# Stepwise mutation of a minibinder against a Bursaphelenchus fibronectin type I domain protein

The starting design was a 76-residue minibinder that laid its fifth strand alongside a strand of the target, the abnormal cell migration protein 18-like fibronectin type I domain-containing protein of Bursaphelenchus. All structures and effects on binding were computed rather than measured.

Target sequence: MLIVHLLLFCAASQLINSSPIKTRQTLGACLDPLGGRRKVGEEWQYDRKFARRCVETKNGWRIETFACILPNGEWVKIGESRNGANCERDEYGVTKLSLPFTLKCGSRENGEQWDEEEFRKECHYGTIKPVGCYTRYRHLIPANGVWVEKNVTYKCILTSKGLAMSSDSVMRSQ

Starting binder sequence: MKVQEFPGEKGYWLLVELEGRTFLIEVEAEDDDDDPDVIKRYYLTVYAPDGKVFIFEPETSGKDLLKVIERLLKEL

This is the structural model for those sequences.
Amino acid sequence: MLIVHLLLFCAASQLINSSPIKTRQTLGACLDPLGGRRKVGEEWQYDRKFARRCVETKNGWRIETFACILPNGEWVKIGESRNGANCERDEYGVTKLSLPFTLKCGSRENGEQWDEEEFRKECHYGTIKPVGCYTRYRHLIPANGVWVEKNVTYKCILTSKGLAMSSDSVMRSQ
Amino acid sequence: MKVQEFPGEKGYWLLVELEGRTFLIEVEAEDDDDDPDVIKRYYLTVYAPDGKVFIFEPETSGKDLLKVIERLLKEL
Repeated sequence: MLIVHLLLFCAASQLINSSPIKTRQTLGACLDPLGGRRKVGEEWQYDRKFARRCVETKNGWRIETFACILPNGEWVKIGESRNGANCERDEYGVTKLSLPFTLKCGSRENGEQWDEEEFRKECHYGTIKPVGCYTRYRHLIPANGVWVEKNVTYKCILTSKGLAMSSDSVMRSQ
Repeated sequence: MKVQEFPGEKGYWLLVELEGRTFLIEVEAEDDDDDPDVIKRYYLTVYAPDGKVFIFEPETSGKDLLKVIERLLKEL
């Protein structure tokens, strides 16, 4: 009796999904704020914080936030949790992602620092953040910092692609 | 609510004291690509005194953002 019920529900679900939704998805579309079209059921993100979905309503279509995005790129639907992080929506329509102090960066603990070549990095609530750049003499220059050593000016520059270090000679008559 | 603002790279920081608790808030604003003076989206990253971090996408046009922040912080 239970097995027969499961099979009937599965078959009914397939029939419903293949007929009316497919037709409306190809004709009706949400207008993306950037002027594009999104199909009903399409999911996307503008950034690394929240995911959007095009949903069909009785009067048309609506773009809604349906998930939070964890720092590692995983989506967590509203009402769900992962790794102690919670994705919630309040009665005012504000979506909130809560990140616990225990959120790791892969195998790295929150607050852990490590070196990758001449760069120092830190795990910060699941995001790997740049800390600084090492000189050849192992002096750590903070991100966006400047250091003068042996008449050379070193700069640890934070760019959109990560940390970079530059140097130039400083000759002073003193 | 007592608020102190500091400059940041993608926006600004707020140091907020509310009902005996201190919060650090990063306000990120994303410009309109066609008009960088028009703000399209706001994100709030709130560092709470219990060590939790909250990331909000408030529904605001930027008007009365401090009132929205106060309401959100009172629920934390």

Binder V53, I55 and E57 formed backbone hydrogen bonds with target L99, L97 and T95, respectively. Around this pairing, binder Y43, I55 and E57 gathered on target F50, while binder F54 and F56 lay against target K96. Binder Y47 reached target H124, and the binder's helix met target D90, Y92 and V94. Below, residues belong to the binder unless assigned to the target, and the incumbent is the best design at each step.

## 1. L15F

Introduced into the binder, L15F severely compromised the predicted affinity. L15, in strand 2, had no persistent contact with the target, yet the variant could not be placed reliably. The contacts did not explain this, although the larger ring may have disturbed the binder's own packing. L15 was retained.

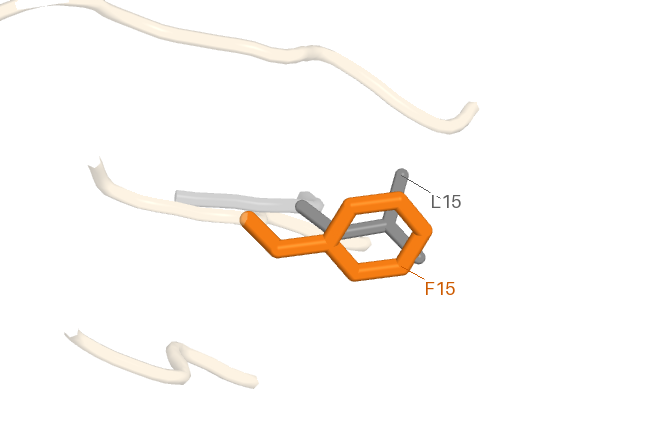
L15F, with the old side chain gray and the new one orange; target residues, blue in close-ups, are too distant to be drawn here. The close-ups each come from a single predicted structure, whose polar contacts are dashed; only those that persist from model to model count as bonds in the text.

## 2. Y43M and L72V

In simulations of the complex, the Y43M/L72V variant was predicted to bind far less favorably than the incumbent and was discarded. Y43, in strand 4, had hydrogen-bonded to target D47 and rested against target K49 and F50, while L72, in the helix, had covered target V94. No dependable binding mode remained. Methionine lacks the ring and hydroxyl, and valine has a shorter reach, so either mutation could have been responsible.

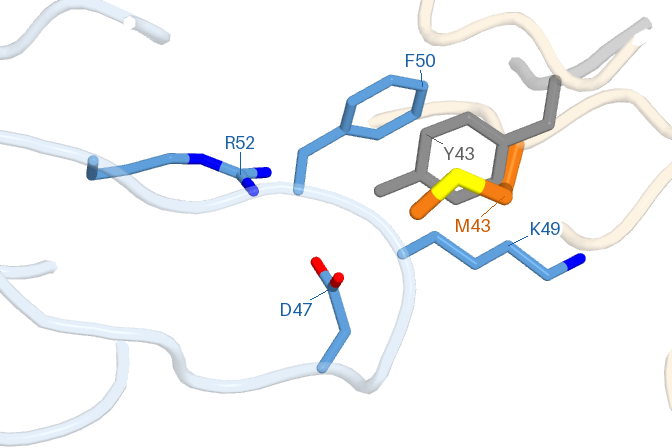
Y43M beside target D47, K49, F50 and R52.

## 3. E9D

E9D was predicted to make the design bind much worse and was not kept. This loop glutamate had only grazed target N144, and aspartate preserved its charge while shortening it by a methylene. The binder's placement nevertheless became uncertain, which so marginal a contact did not explain.

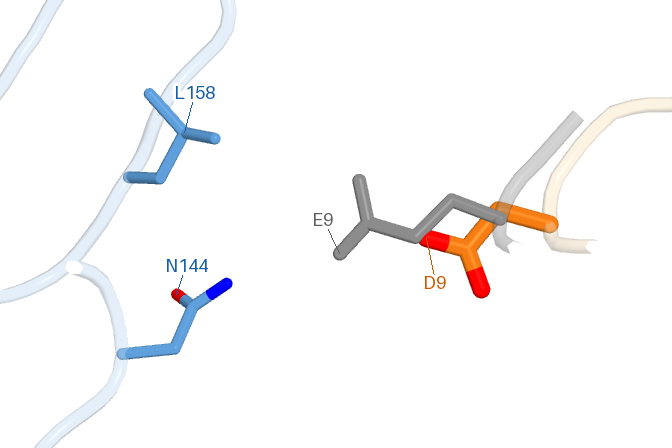
E9D with target N144 and L158.

## 4. I55A and L76F

The computed verdict on I55A with L76F was strongly destabilizing for binding. I55, in the paired strand, had nestled against target F50 and L97, whereas the terminal L76 had only brushed target K96. The variant found no well-defined position. Alanine plausibly left a gap in a central hydrophobic patch, but its effect was not separated from that of L76F. Both were dropped.

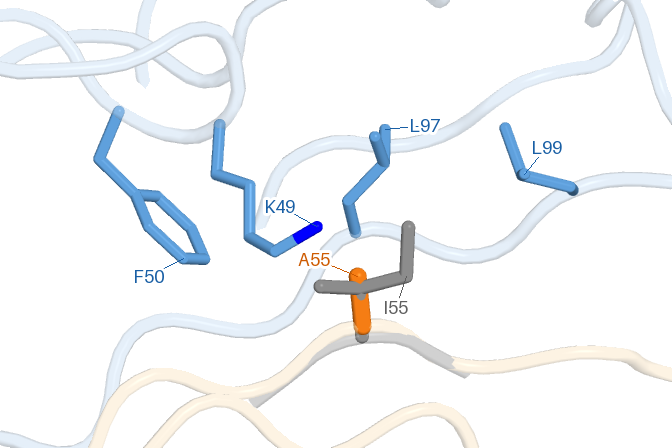
I55A amid target K49, F50, L97 and L99.

## 5. F54T

Relative to the incumbent, F54T greatly weakened the modelled association and was rejected. F54, in strand 5, had lain across target K96 and S98, and without it the complex was poorly defined. Threonine generally suits strands, but it probably could not replace the broad surface that a ring offers to lysine's aliphatic stem.

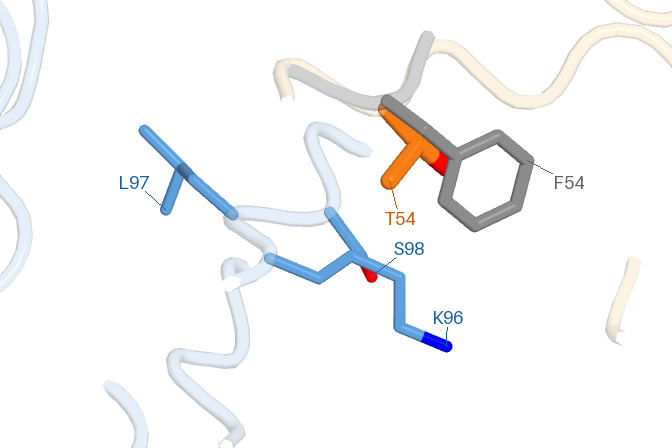
F54T opposite target K96, L97 and S98.

## 6. E59D

With E59D introduced, the predicted affinity fell sharply. E59 sat in a loop after strand 5 and made no lasting target contact, so the interface offered no reason why the variant lacked a reliable placement. The starting design remained the incumbent.

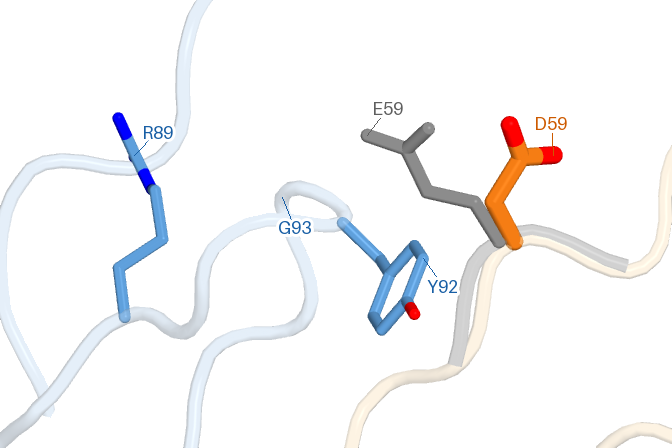
E59D with target R89, Y92 and G93.

## 7. Y47F

The Y47F variant was predicted to bind more favorably than the incumbent and replaced it. Y47, in strand 4, had both touched and hydrogen-bonded to target H124. F47 gave up that bond but kept the packing and extended it to target T127, I128 and K129. Elsewhere, F6 now met target N144, and W13 met target P130 and L158. Removing a hydroxyl, which is costly to bury, may have let the ring settle in and brought more of the sheet against the target.

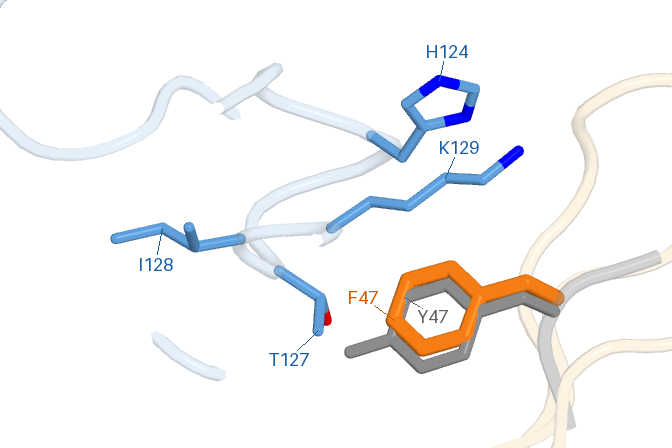
Y47F beside target H124, T127, I128 and K129.

## 8. Y43K

Y43K was expected to make the design bind far worse. In the incumbent, Y43 hydrogen-bonded to target D47 and R52 and leaned on target K49 and F50. The lysine variant had no trustworthy placement. A positive charge near target K49 and R52 was probably unwelcome, and loss of the ring and hydroxyl was shared with the earlier variant containing Y43M. Tyrosine stayed.

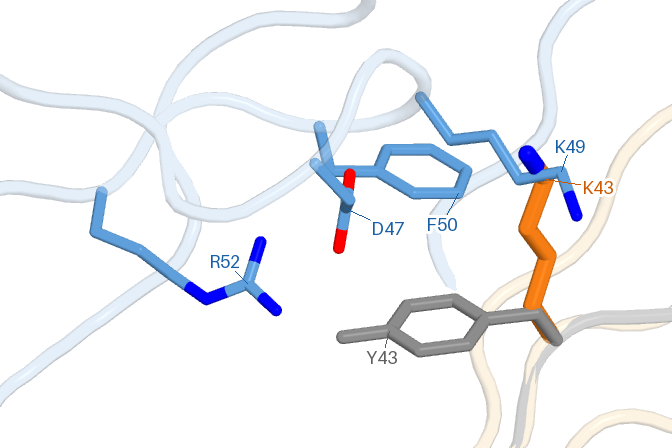
Y43K among target D47, K49, F50 and R52.

## 9. I55L and R71S

Together, I55L and R71S were computed to be highly destabilizing for binding, and neither was kept. I55 had fitted against target K49, F50 and L97. R71, in the helix, had formed a salt bridge with target D90 and lain on target Y92. The variant's orientation was unresolved. Leucine's different branching may have spoiled the fit, or serine may have been too short to anchor the helix, or both.

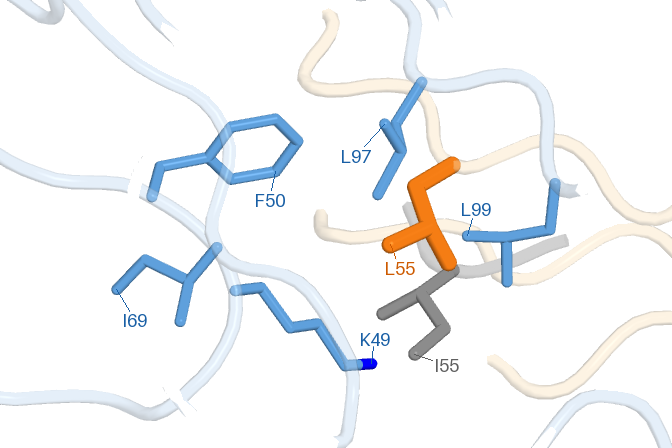
I55L with target K49, F50, I69, L97 and L99.

## 10. F56Y

Relative to the incumbent, F56Y strengthened the predicted association and was carried forward with Y47F. Both rings occupied the strand 5 site against target V94 and K96, and no new hydrogen bond appeared, so the contacts left the gain unexplained. Tyrosine may have preserved the packing while presenting a more polar edge to solvent.

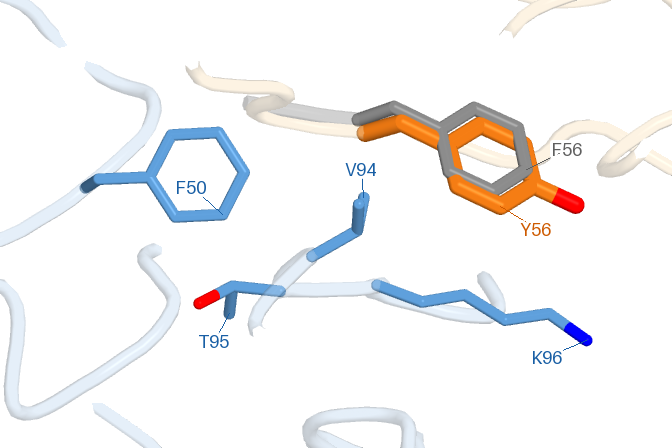
F56Y near target F50, V94, T95 and K96.

## 11. R41Q and F47L

Introducing R41Q and F47L heavily compromised the computed affinity, and the incumbent stood. The loop residue R41 had pressed against target R52 despite their like charges and hydrogen-bonded to the backbone of target I63. F47 had spanned target H124, T127, I128 and K129. No credible arrangement emerged for the variant. Any relief of repulsion was presumably outweighed by losing the arginine's reach, the flat ring or both.

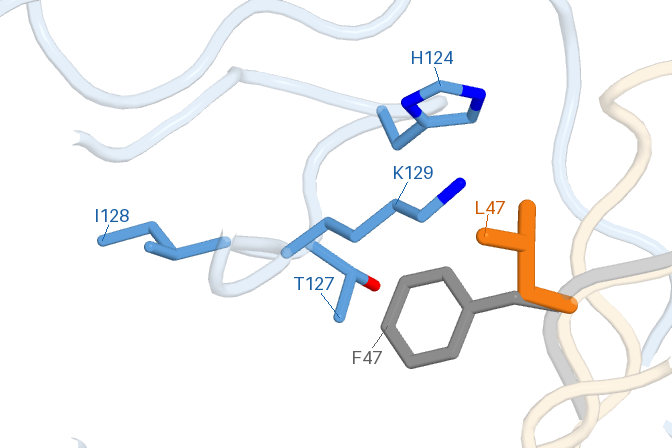
F47L beside target H124, T127, I128 and K129.

## 12. G11S and P36D

The G11S/P36D variant was computed to bind more favorably than the incumbent, and both mutations were adopted. G11, in strand 2, had scarcely reached target S160, whereas S11 rested against it. Loop position 36 made no sustained target contact as either residue, but E30 gained a salt bridge with target R52. Serine's added surface or a loop freed from proline's constraint could have helped; neither mutation was tested alone.

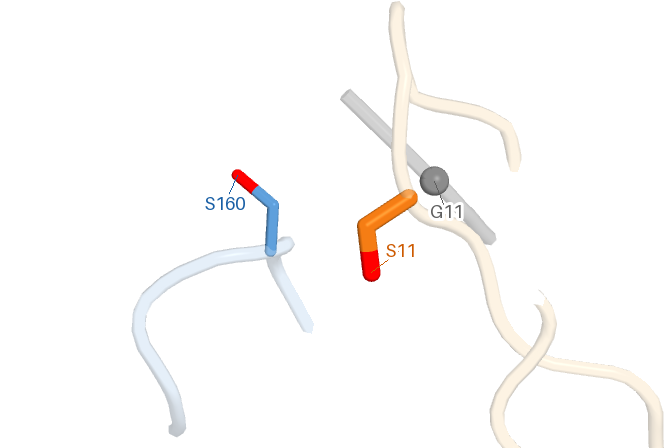
G11S next to target S160.

## 13. E57L

E57L was predicted to make the design bind much worse and was set aside. Just past strand 5, E57 had combined a salt bridge to target R52, a hydrogen bond to target T65, packing against target F50 and backbone pairing with target T95. L57 touched only target V94, and the binder shifted. K52 now paired with the backbone of target L99, F54 met target K49, and E30 met target L34, while F6, S11 and W13 lost target N144, S160 and P130, respectively. The carboxylate thus appeared to help hold the strands in register.

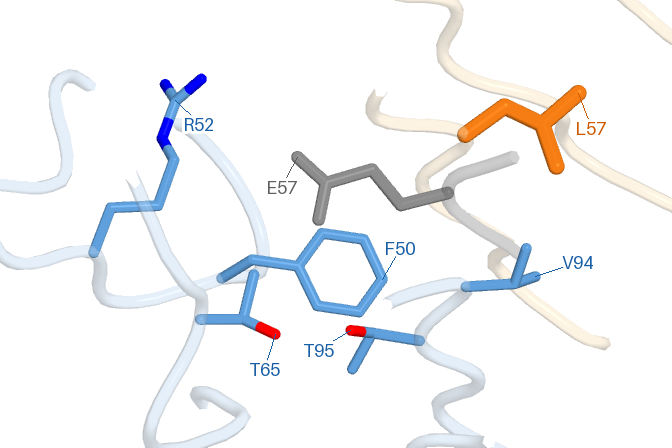
E57L with target F50, R52, T65, V94 and T95.

## 14. K52R

The predicted verdict on K52R was roughly neutral for binding, so K52 remained. Lysine and arginine each lay against target Y125 from strand 5, suggesting that either long, basic side chain could supply this contact.

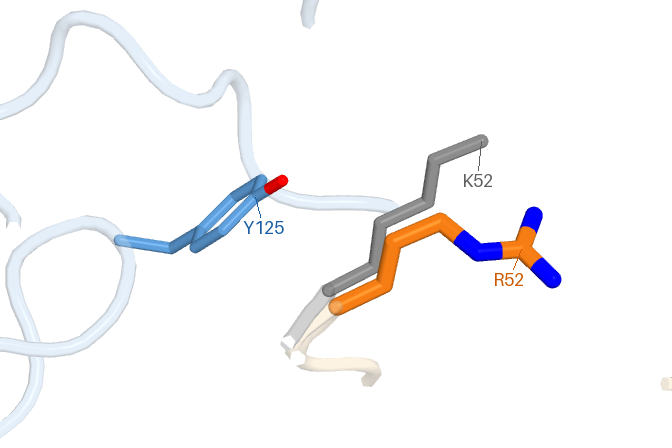
K52R beside target Y125.

## 15. E30Q

Relative to the incumbent, E30Q did not appreciably alter the modelled association and was not adopted. The loop residue E30 had touched target Y46 and formed a salt bridge with target R52; Q30 instead hydrogen-bonded to that arginine. Y43 gained packing against target K49, while S11 and R41 lost theirs against target S160 and R52, respectively. These changes apparently balanced, suggesting that a charge at position 30 was dispensable.

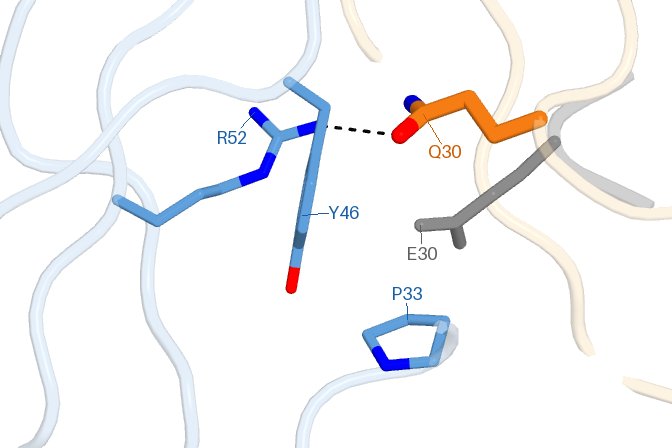
E30Q with target P33, Y46 and R52.

## The resulting design and the target's preferences

The best design came from step 12 and carried G11S, P36D, Y47F and F56Y. It was predicted to bind far better than the starting design, through a confidently modelled interface.

Final binder sequence: MKVQEFPGEKSYWLLVELEGRTFLIEVEAEDDDDDDDVIKRYYLTVFAPDGKVFIYEPETSGKDLLKVIERLLKEL

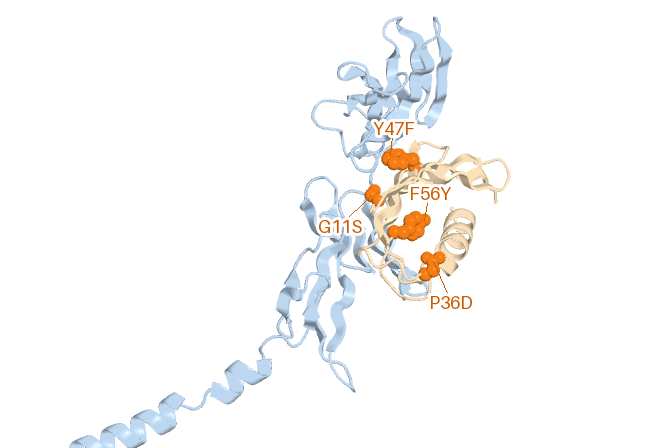
The final complex, with the target pale blue, the binder pale orange and side chains that differ from the start as orange spheres.

The predictions favored a binder that paired its backbone with target T95 to L99 and surrounded that pairing with large side chains. These included phenylalanine at 54 and tyrosine at 56 against target K96, and tyrosine at 43 and isoleucine at 55 against target F50. Position 57 called for a polar partner for target R52 and T65, supplied by glutamate. At 47, phenylalanine was preferred to tyrosine for the patch at target H124 and T127 to K129. Serine at 11 and aspartate at 36 were favored as a pair, and support for keeping R41, I55, R71 and L72 likewise came only from double mutations. Positions 30 and 52 tolerated the close substitutes tried.

The predictions argued against removing interface rings, placing lysine near target K49 and R52, or putting leucine at 57. They also disfavored L15F, E9D and E59D, so even conservative mutations with little or no target contact could not be assumed harmless.